Side-chain preferences of an antibody Fv modelled against a ubiquitin-like domain

The target is a ubiquitin-like domain-containing protein from Stramenopiles, with the sequence: MQNHSQLRSTMSDETPNDAANAGGEKKAEAITIRVKDQSGEETFFKVKPNTKMEKIFSAYAQRKGVPVSALRFLLDGTRISGDQTPKMLELEDQDQIDCALEQVGGF

The starting Fv, with its heavy (HC) and light (LC) chains each numbered sequentially, is: VH: QVQLQQWGAGLLKPSETLSLTCAVYGGSFSFVILSWIRQPPGKGLEWIGEILGGRERHYNPSLKSRVTMSVDTSKNQFSLKVSSVTAADTAVYFCARISLLLNPTAVWGKGTTVTVSS VL: QSVLTQPPSASGTPGQRVSISCSGSSSNIGLKNVWWYQQLPGTAPKLLIFNDNQRPSGVPDRFSGSKSGTSASLAISGLRSEDEADYYCAAWDASINAGVFGTGTKVTVL

Computed backbone of the complex, before any changes:
Amino acid sequence: MQNHSQLRSTMSDETPNDAANAGGEKKAEAITIRVKDQSGEETFFKVKPNTKMEKIFSAYAQRKGVPVSALRFLLDGTRISGDQTPKMLELEDQDQIDCALEQVGGF
Amino acid sequence: QVQLQQWGAGLLKPSETLSLTCAVYGGSFSFVILSWIRQPPGKGLEWIGEILGGRERHYNPSLKSRVTMSVDTSKNQFSLKVSSVTAADTAVYFCARISLLLNPTAVWGKGTTVTVSS
Amino acid sequence: QSVLTQPPSASGTPGQRVSISCSGSSSNIGLKNVWWYQQLPGTAPKLLIFNDNQRPSGVPDRFSGSKSGTSASLAISGLRSEDEADYYCAAWDASINAGVFGTGTKVTVL
Repeated sequence: MQNHSQLRSTMSDETPNDAANAGGEKKAEAITIRVKDQSGEETFFKVKPNTKMEKIFSAYAQRKGVPVSALRFLLDGTRISGDQTPKMLELEDQDQIDCALEQVGGF
Repeated sequence: QVQLQQWGAGLLKPSETLSLTCAVYGGSFSFVILSWIRQPPGKGLEWIGEILGGRERHYNPSLKSRVTMSVDTSKNQFSLKVSSVTAADTAVYFCARISLLLNPTAVWGKGTTVTVSS
Repeated sequence: QSVLTQPPSASGTPGQRVSISCSGSSSNIGLKNVWWYQQLPGTAPKLLIFNDNQRPSGVPDRFSGSKSGTSASLAISGLRSEDEADYYCAAWDASINAGVFGTGTKVTVL
């Protein structure tokens, strides 16, 4: 998997919501999350730490032409839900999430 | 239009290994389920197993100890082996490809008749 | 093997409505989408209904599916002689982590 598909796949959260100078260094700064499918292809998302993961999952599914219900997303082998946020999951810049097919009933 | 072609030996003796191959034309292995199903003469369909997303394998619990499925992505083929066959394994064997896209499709091979002599 | 139970046969005259039941459990139909296959004599099965009640392109709208609780139903309205076939429901069973087919229903057009 070369950089070609990584460049095409980058998505971002367009609304930084914090301009406060409350003394912290880099608060609410967007991070890049890598979503890797079973073929090894990566898609990048630039998101704020409070963005619900379901936004990332839905955008990914739309890009792939697959219903989001047919996919499961894993962090270090553990299933994660759309209700969680990067902050709750303690995700850091360039962290990887794996995407796998879900067995939803068809065969 | 996706098409499946399947082949393999159709006449076996007890204790031999059944080996079938299915080639996929006009479709990828991305976001698909690759399945084997059998149908004994005059009876219903029996699910044998699947390869989910080209990686994760699931097998019918009653057959699991004797079944192996594999995929060769370079040839767009997937295969079934059933070891230690008996007359109970006599059936028509179908391969199938199910696309999990927003508009799902399911395409089946035409079937391979496998007979295990008594 | 776990199985979904269907009546062994159903019949009707041309133009009638025929319904085929598919009885399962909380680990299969109760949790997972139901798919229906049509198998014409001497042929491979063909997908007729997916995700409980949706039709693939090319399947006439006189075929419809429904689900309630742990049971599903396929209805054929406006029955035609070409509908004479075997029909199978199918679903994933989460308790055994396997696909299961129904026992099959032979539809006869009288």

Every structure and every effect on binding described here comes from computation rather than experiment.

1. Together, HC F31E, E50F and L100Q and LC K32M are predicted to make the Fv bind the target worse. In CDR-H1, Phe31 lies against target Lys64, Val66, Leu71 and Leu101, a largely nonpolar patch where glutamate finds no lasting partner. The pose shifts: HC Phe50 and Gln100 meet the target's C-terminal tail and LC Met32 reaches target Ala70, but the salt bridge from HC Glu56 to target Arg72 breaks. No single mutation can be blamed, and the starting design remains the incumbent.

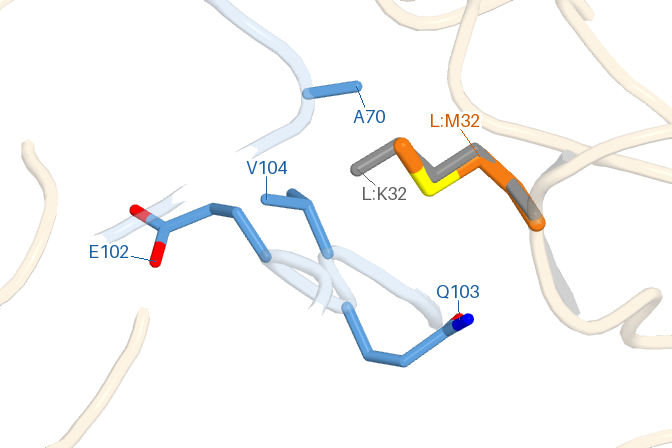
LC K32M near target Ala70 and Glu102 to Val104, with the old binder laid onto the new pose (old side chain gray, new orange, target blue). The close-ups each come from a single predicted structure, whose polar contacts are dashed; a bond that most other predictions lack is treated as absent in the text.

2. The variant carrying HC I33L and L101T is modelled to engage the target far less strongly than the incumbent. HC Ile33 rests against the target's terminal Phe107, while HC Leu101, in CDR-H3, only grazes target Lys64 to Pro67. The variant cannot be placed reliably, so the effects of altered branching and added polarity remain unresolved.

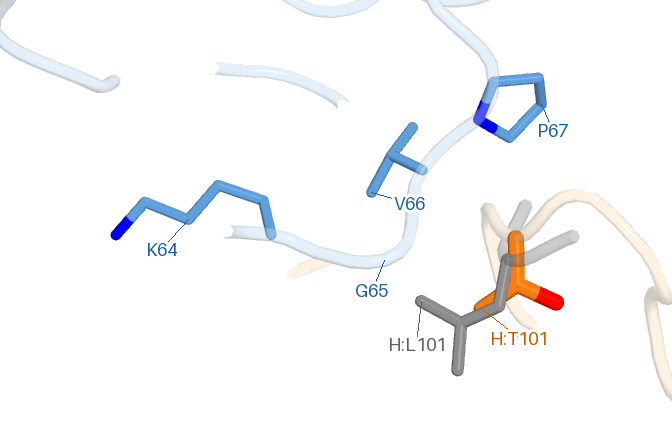
HC L101T beside target Lys64 to Pro67, with the variant laid onto the earlier pose.

3. HC F31W pushes predicted binding upward. Tryptophan keeps the contacts of phenylalanine with target Lys64, Val66, Leu71 and Leu101 and extends to target Asp37; elsewhere, LC Trp35 gains contact with target Gly105. The larger ring probably covers this patch more fully while preserving its nonpolar character. The mutation is carried forward in the new incumbent.

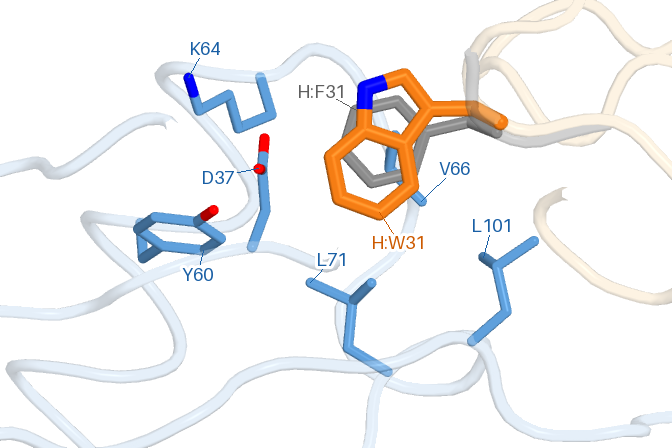
HC F31W among target Asp37, Tyr60, Lys64, Val66, Leu71 and Leu101.

4. With HC G53L, computed affinity is sharply down. This CDR-H2 glycine sits just within reach of target Gln38 and Leu101, and the leucine variant yields no dependable complex. The site may lack room for a side chain, or the loop may need backbone angles that glycine adopts most easily.

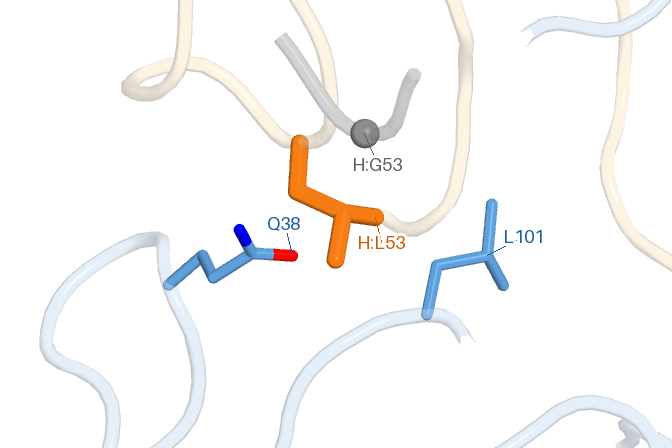
HC G53L near target Gln38 and Leu101.

5. HC L100Y is predicted to leave the Fv binding about as well as before. In CDR-H3, leucine contacts target Leu101; tyrosine also reaches target Ala70, Val104 and Gly106, and hydrogen bonds to Gln103 and the Gly106 backbone. However, packing is lost between HC Ile33 and target Phe107, HC Glu50 and target Gln103, and LC Trp35 and target Gly105. Gains and losses plausibly cancel, and the incumbent stands.

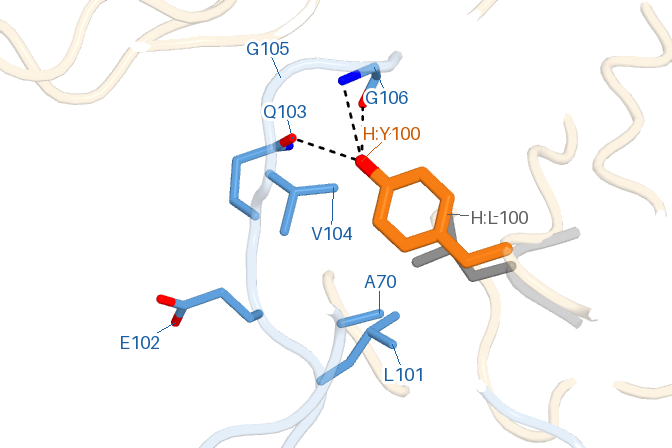
HC L100Y with target Ala70 and Leu101 to Gly106.

6. A variant combining HC I98R, L101I and L102I with LC G99E is expected to hold the target much more weakly than the incumbent. Its bound arrangement is uncertain. HC Ile98 and, marginally, LC Gly99 border target Phe107, whose ring would be a poor neighbour for buried charges. The new isoleucines could also disturb the backbone hydrogen bond between HC Leu102 and target Gly65.

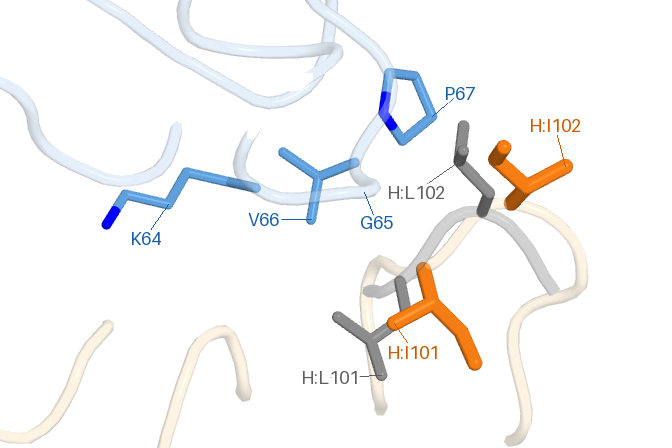
HC L102I and L101I alongside target Lys64 to Pro67.

7. Pairing HC R55G with LC W92T drives modelled binding steeply downward. HC Arg55, in CDR-H2, leans on target Gln38, and LC Trp92, in CDR-L3, on target Gln103. Shrinking both presumably removes packing surface, although no trustworthy structure emerges to confirm this.

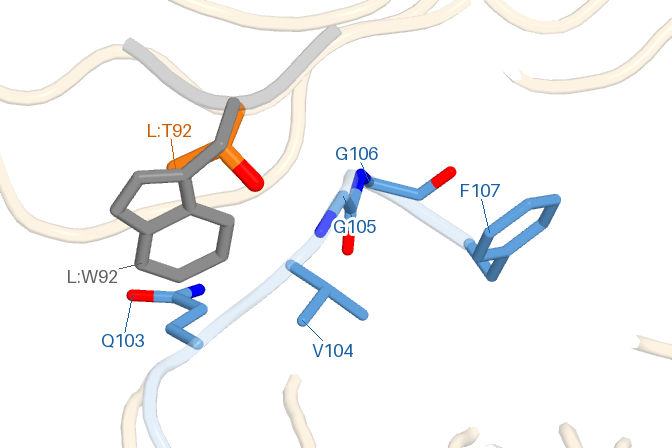
LC W92T beside target Gln103 to Phe107.

8. For HC L101S with LC A90W, predicted affinity is far lower. HC Leu101 is peripheral, whereas the small LC Ala90 directly abuts target Phe107. Tryptophan might occupy the space that the target's ring needs, but the variant has no well-defined pose and the serine may contribute too.

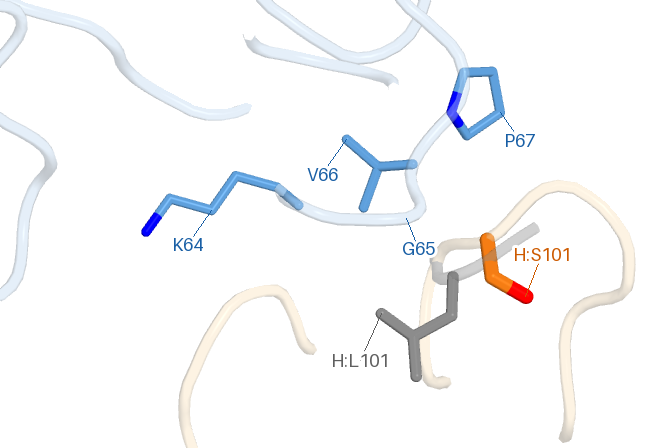
HC L101S next to target Lys64 to Pro67.

9. LC W92T alone is predicted to make the Fv bind far worse. Threonine still touches target Gln103 and even adds a hydrogen bond to the backbone of target Gly105, so the contacts do not explain the loss. The broad indole may shape the site in a way that threonine cannot. This mutation is thus sufficient for a loss like that in trial 7, although the effect of HC R55G remains unknown.

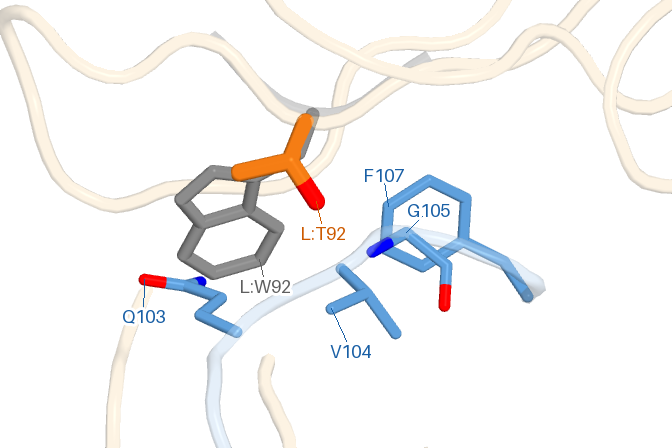
LC W92T with target Gln103, Val104, Gly105 and Phe107.

10. The HC V32F and G53F double variant engages the target far less strongly than the incumbent in the prediction, and adopts no convincing pose. Both original residues lie at the fringe of target Leu101, where added rings may crowd the loops. The result agrees with trial 4 in suggesting that HC position 53 tolerates bulk poorly.

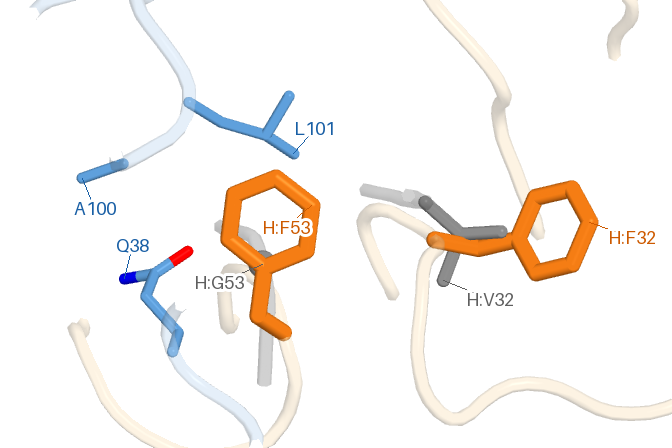
HC G53F and V32F near target Gln38, Ala100 and Leu101, with the variant laid onto the earlier pose.

11. HC E50Q and I98W, together with LC W92E and G99F, push computed binding downward. HC Gln50 trades a hydrogen bond with the target's Gln103 side chain for bonds to the tail backbone, both new aromatics contact target Phe107, and LC Glu92 meets target Val104. Meanwhile, HC Ile33 leaves target Phe107, and target Gln103 loses its packing with HC Leu52 and LC Trp92 and its hydrogen bond with LC Lys32. The added bulk apparently rearranges the tail at a net cost.

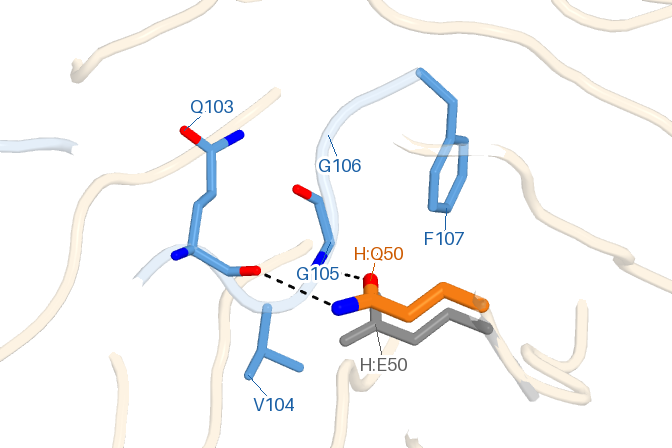
HC E50Q beside target Gln103 to Phe107.

12. With HC W31R and LC K32N, expected affinity drops sharply. Arginine brings charge to the nonpolar patch that HC Trp31 covers, while asparagine may be too short to reproduce the hydrogen bond from LC Lys32 to the backbone of target Gln103. Either could matter, and the complex is too uncertain to distinguish them.

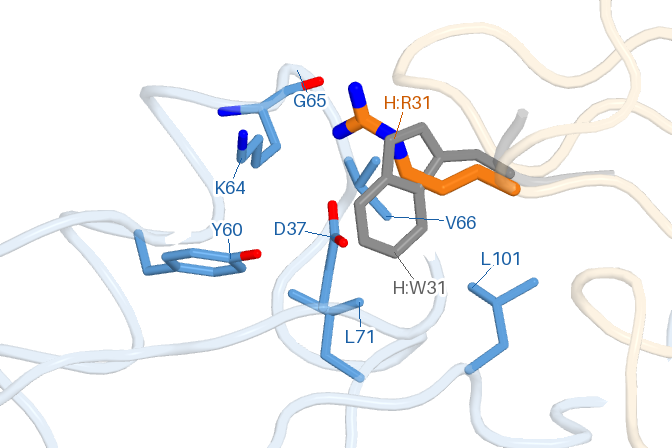
HC W31R near target Asp37, Tyr60, Lys64, Val66, Leu71 and Leu101, with the variant laid onto the earlier pose.

13. HC I33V, R57T, L100S and P104L are computed to make the Fv bind much worse. HC Val33 no longer holds target Phe107, and HC Ser100 only brushes target Leu101, against which leucine had packed. HC positions 57 and 104 make no persistent contact before or after. Loss of nonpolar surface is a reasonable explanation, though changes in loop shape cannot be excluded.

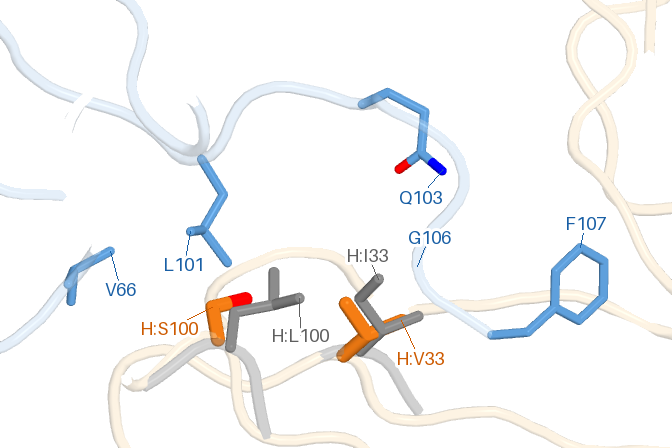
HC L100S and I33V with target Val66, Leu101, Gln103, Gly106 and Phe107.

14. The variant with HC L100Y and L101K is predicted to engage the target more strongly than the incumbent. HC Tyr100 exchanges contact with target Leu101 for Ala70, Val104 and Gly106, and hydrogen bonds to target Gln103 and the tail backbone. HC Lys101 settles against target Gly65 and Val66, which leucine only skimmed. The packing lost in trial 5 is lost again, but HC Leu52 reaches target Glu102, and LC Lys32 and Trp92 engage target Gly105. Since tyrosine alone is neutral, lysine appears to make the difference in this pairing, perhaps because its flexible chain suits the end of the target helix. Both mutations are carried forward.

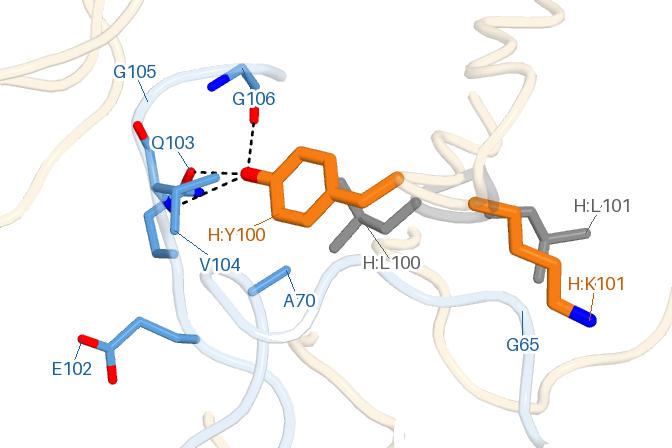
HC L100Y and L101K with target Gly65, Ala70 and Glu102 to Gly106.

15. LC A94D moves predicted binding in neither direction to any clear degree. Neither alanine nor aspartate at this CDR-L3 position keeps contact with the target, so the new charge probably faces solvent. The incumbent retains alanine.

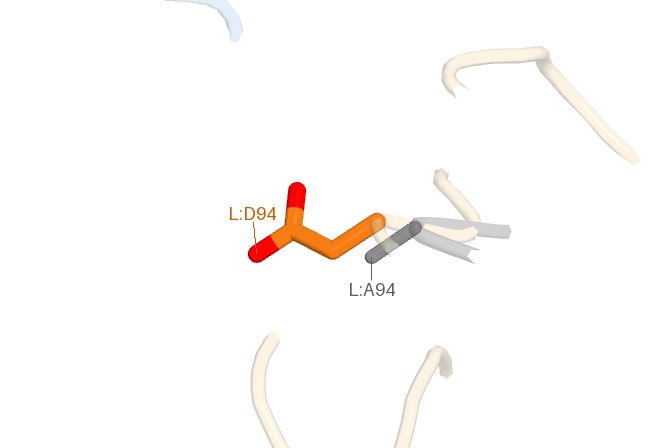
LC A94D, with no target residue close enough to be drawn.

16. For HC W31H, L52Y and G53T with LC A91F, modelled affinity is down by a wide margin. Histidine offers less nonpolar surface than HC Trp31, and tyrosine enlarges a residue already fitted against target Leu101 to Gln103. HC Gly53 again acquires a side chain, and LC Phe91 adds bulk near target Gly105 and Phe107. Without a credible bound structure, each remains only a possible cause.

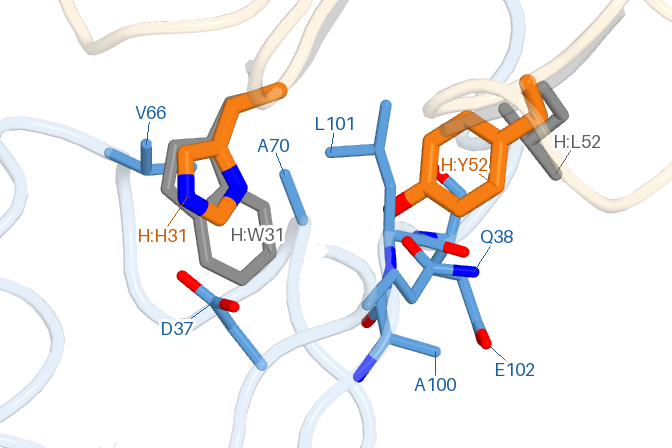
HC W31H and L52Y near target Asp37, Gln38, Val66 and Leu101, with the variant laid onto the earlier pose.

17. HC N103P with LC L31A, N51D and V100F is predicted to make the Fv bind better. LC position 100 only grazes target Phe107 with either side chain, and the other sites have no stable target contact before or after. HC Tyr100 even gives up its hydrogen bonds to target Gln103 and Val104 and its packing against Gly106. The contacts therefore do not account for the gain; an indirect effect, such as proline stiffening CDR-H3, is conceivable but untested. All four mutations are retained.

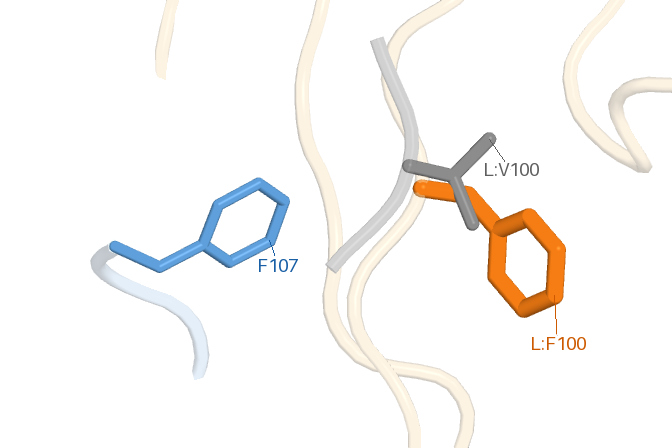
LC V100F near target Phe107.

The best design overall is that of trial 17, which carries HC F31W, L100Y, L101K and N103P and LC L31A, N51D and V100F. It is predicted to bind far better than the starting Fv, with a confidently modelled interface.

Its sequence is: VH: QVQLQQWGAGLLKPSETLSLTCAVYGGSFSWVILSWIRQPPGKGLEWIGEILGGRERHYNPSLKSRVTMSVDTSKNQFSLKVSSVTAADTAVYFCARISYKLPPTAVWGKGTTVTVSS VL: QSVLTQPPSASGTPGQRVSISCSGSSSNIGAKNVWWYQQLPGTAPKLLIFDDNQRPSGVPDRFSGSKSGTSASLAISGLRSEDEADYYCAAWDASINAGFFGTGTKVTVL

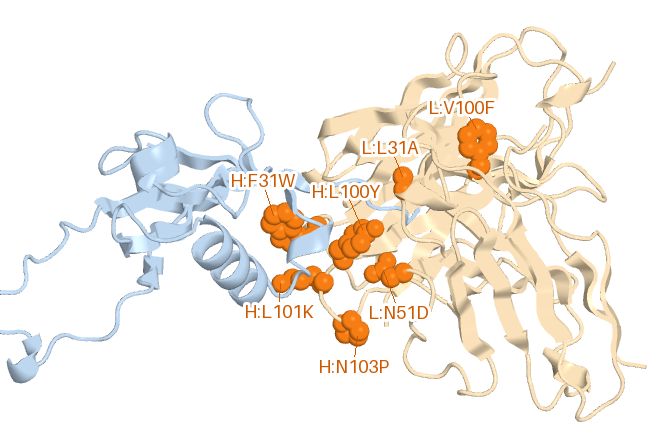
The whole final complex, with the target pale blue, the binder pale orange and side chains that differ from the start as orange spheres.

The predictions favor a binder that covers the target's nonpolar patch while enclosing its tail. The patch around target Val66, Leu71 and Leu101 is best served by a large aromatic at HC position 31, with tryptophan preferred to phenylalanine. In CDR-H3, the favored arrangement pairs Tyr100, against target Ala70 and the tail, with Lys101, which in the final model hydrogen bonds to the backbone of target Lys64. HC Leu102 adds packing and a backbone hydrogen bond at target Gly65.

Along the tail, the models favor keeping tryptophan at LC position 92 and the hydrogen bonds from HC Glu50 and LC Lys32, Asn33 and Tyr37. Target Phe107 sits in a nonpolar pocket formed by HC Trp47 and Ile98 and LC Ala90 and Phe101, while HC Glu56 supplies an acidic partner for target Arg72. The clearest changes to avoid are bulk at HC Gly53 and a small replacement for LC Trp92. On the weaker evidence of combined mutations, the predictions also disfavor charge at HC position 31, smaller residues at HC positions 33 and 100, and charge or crowding in the pocket for target Phe107.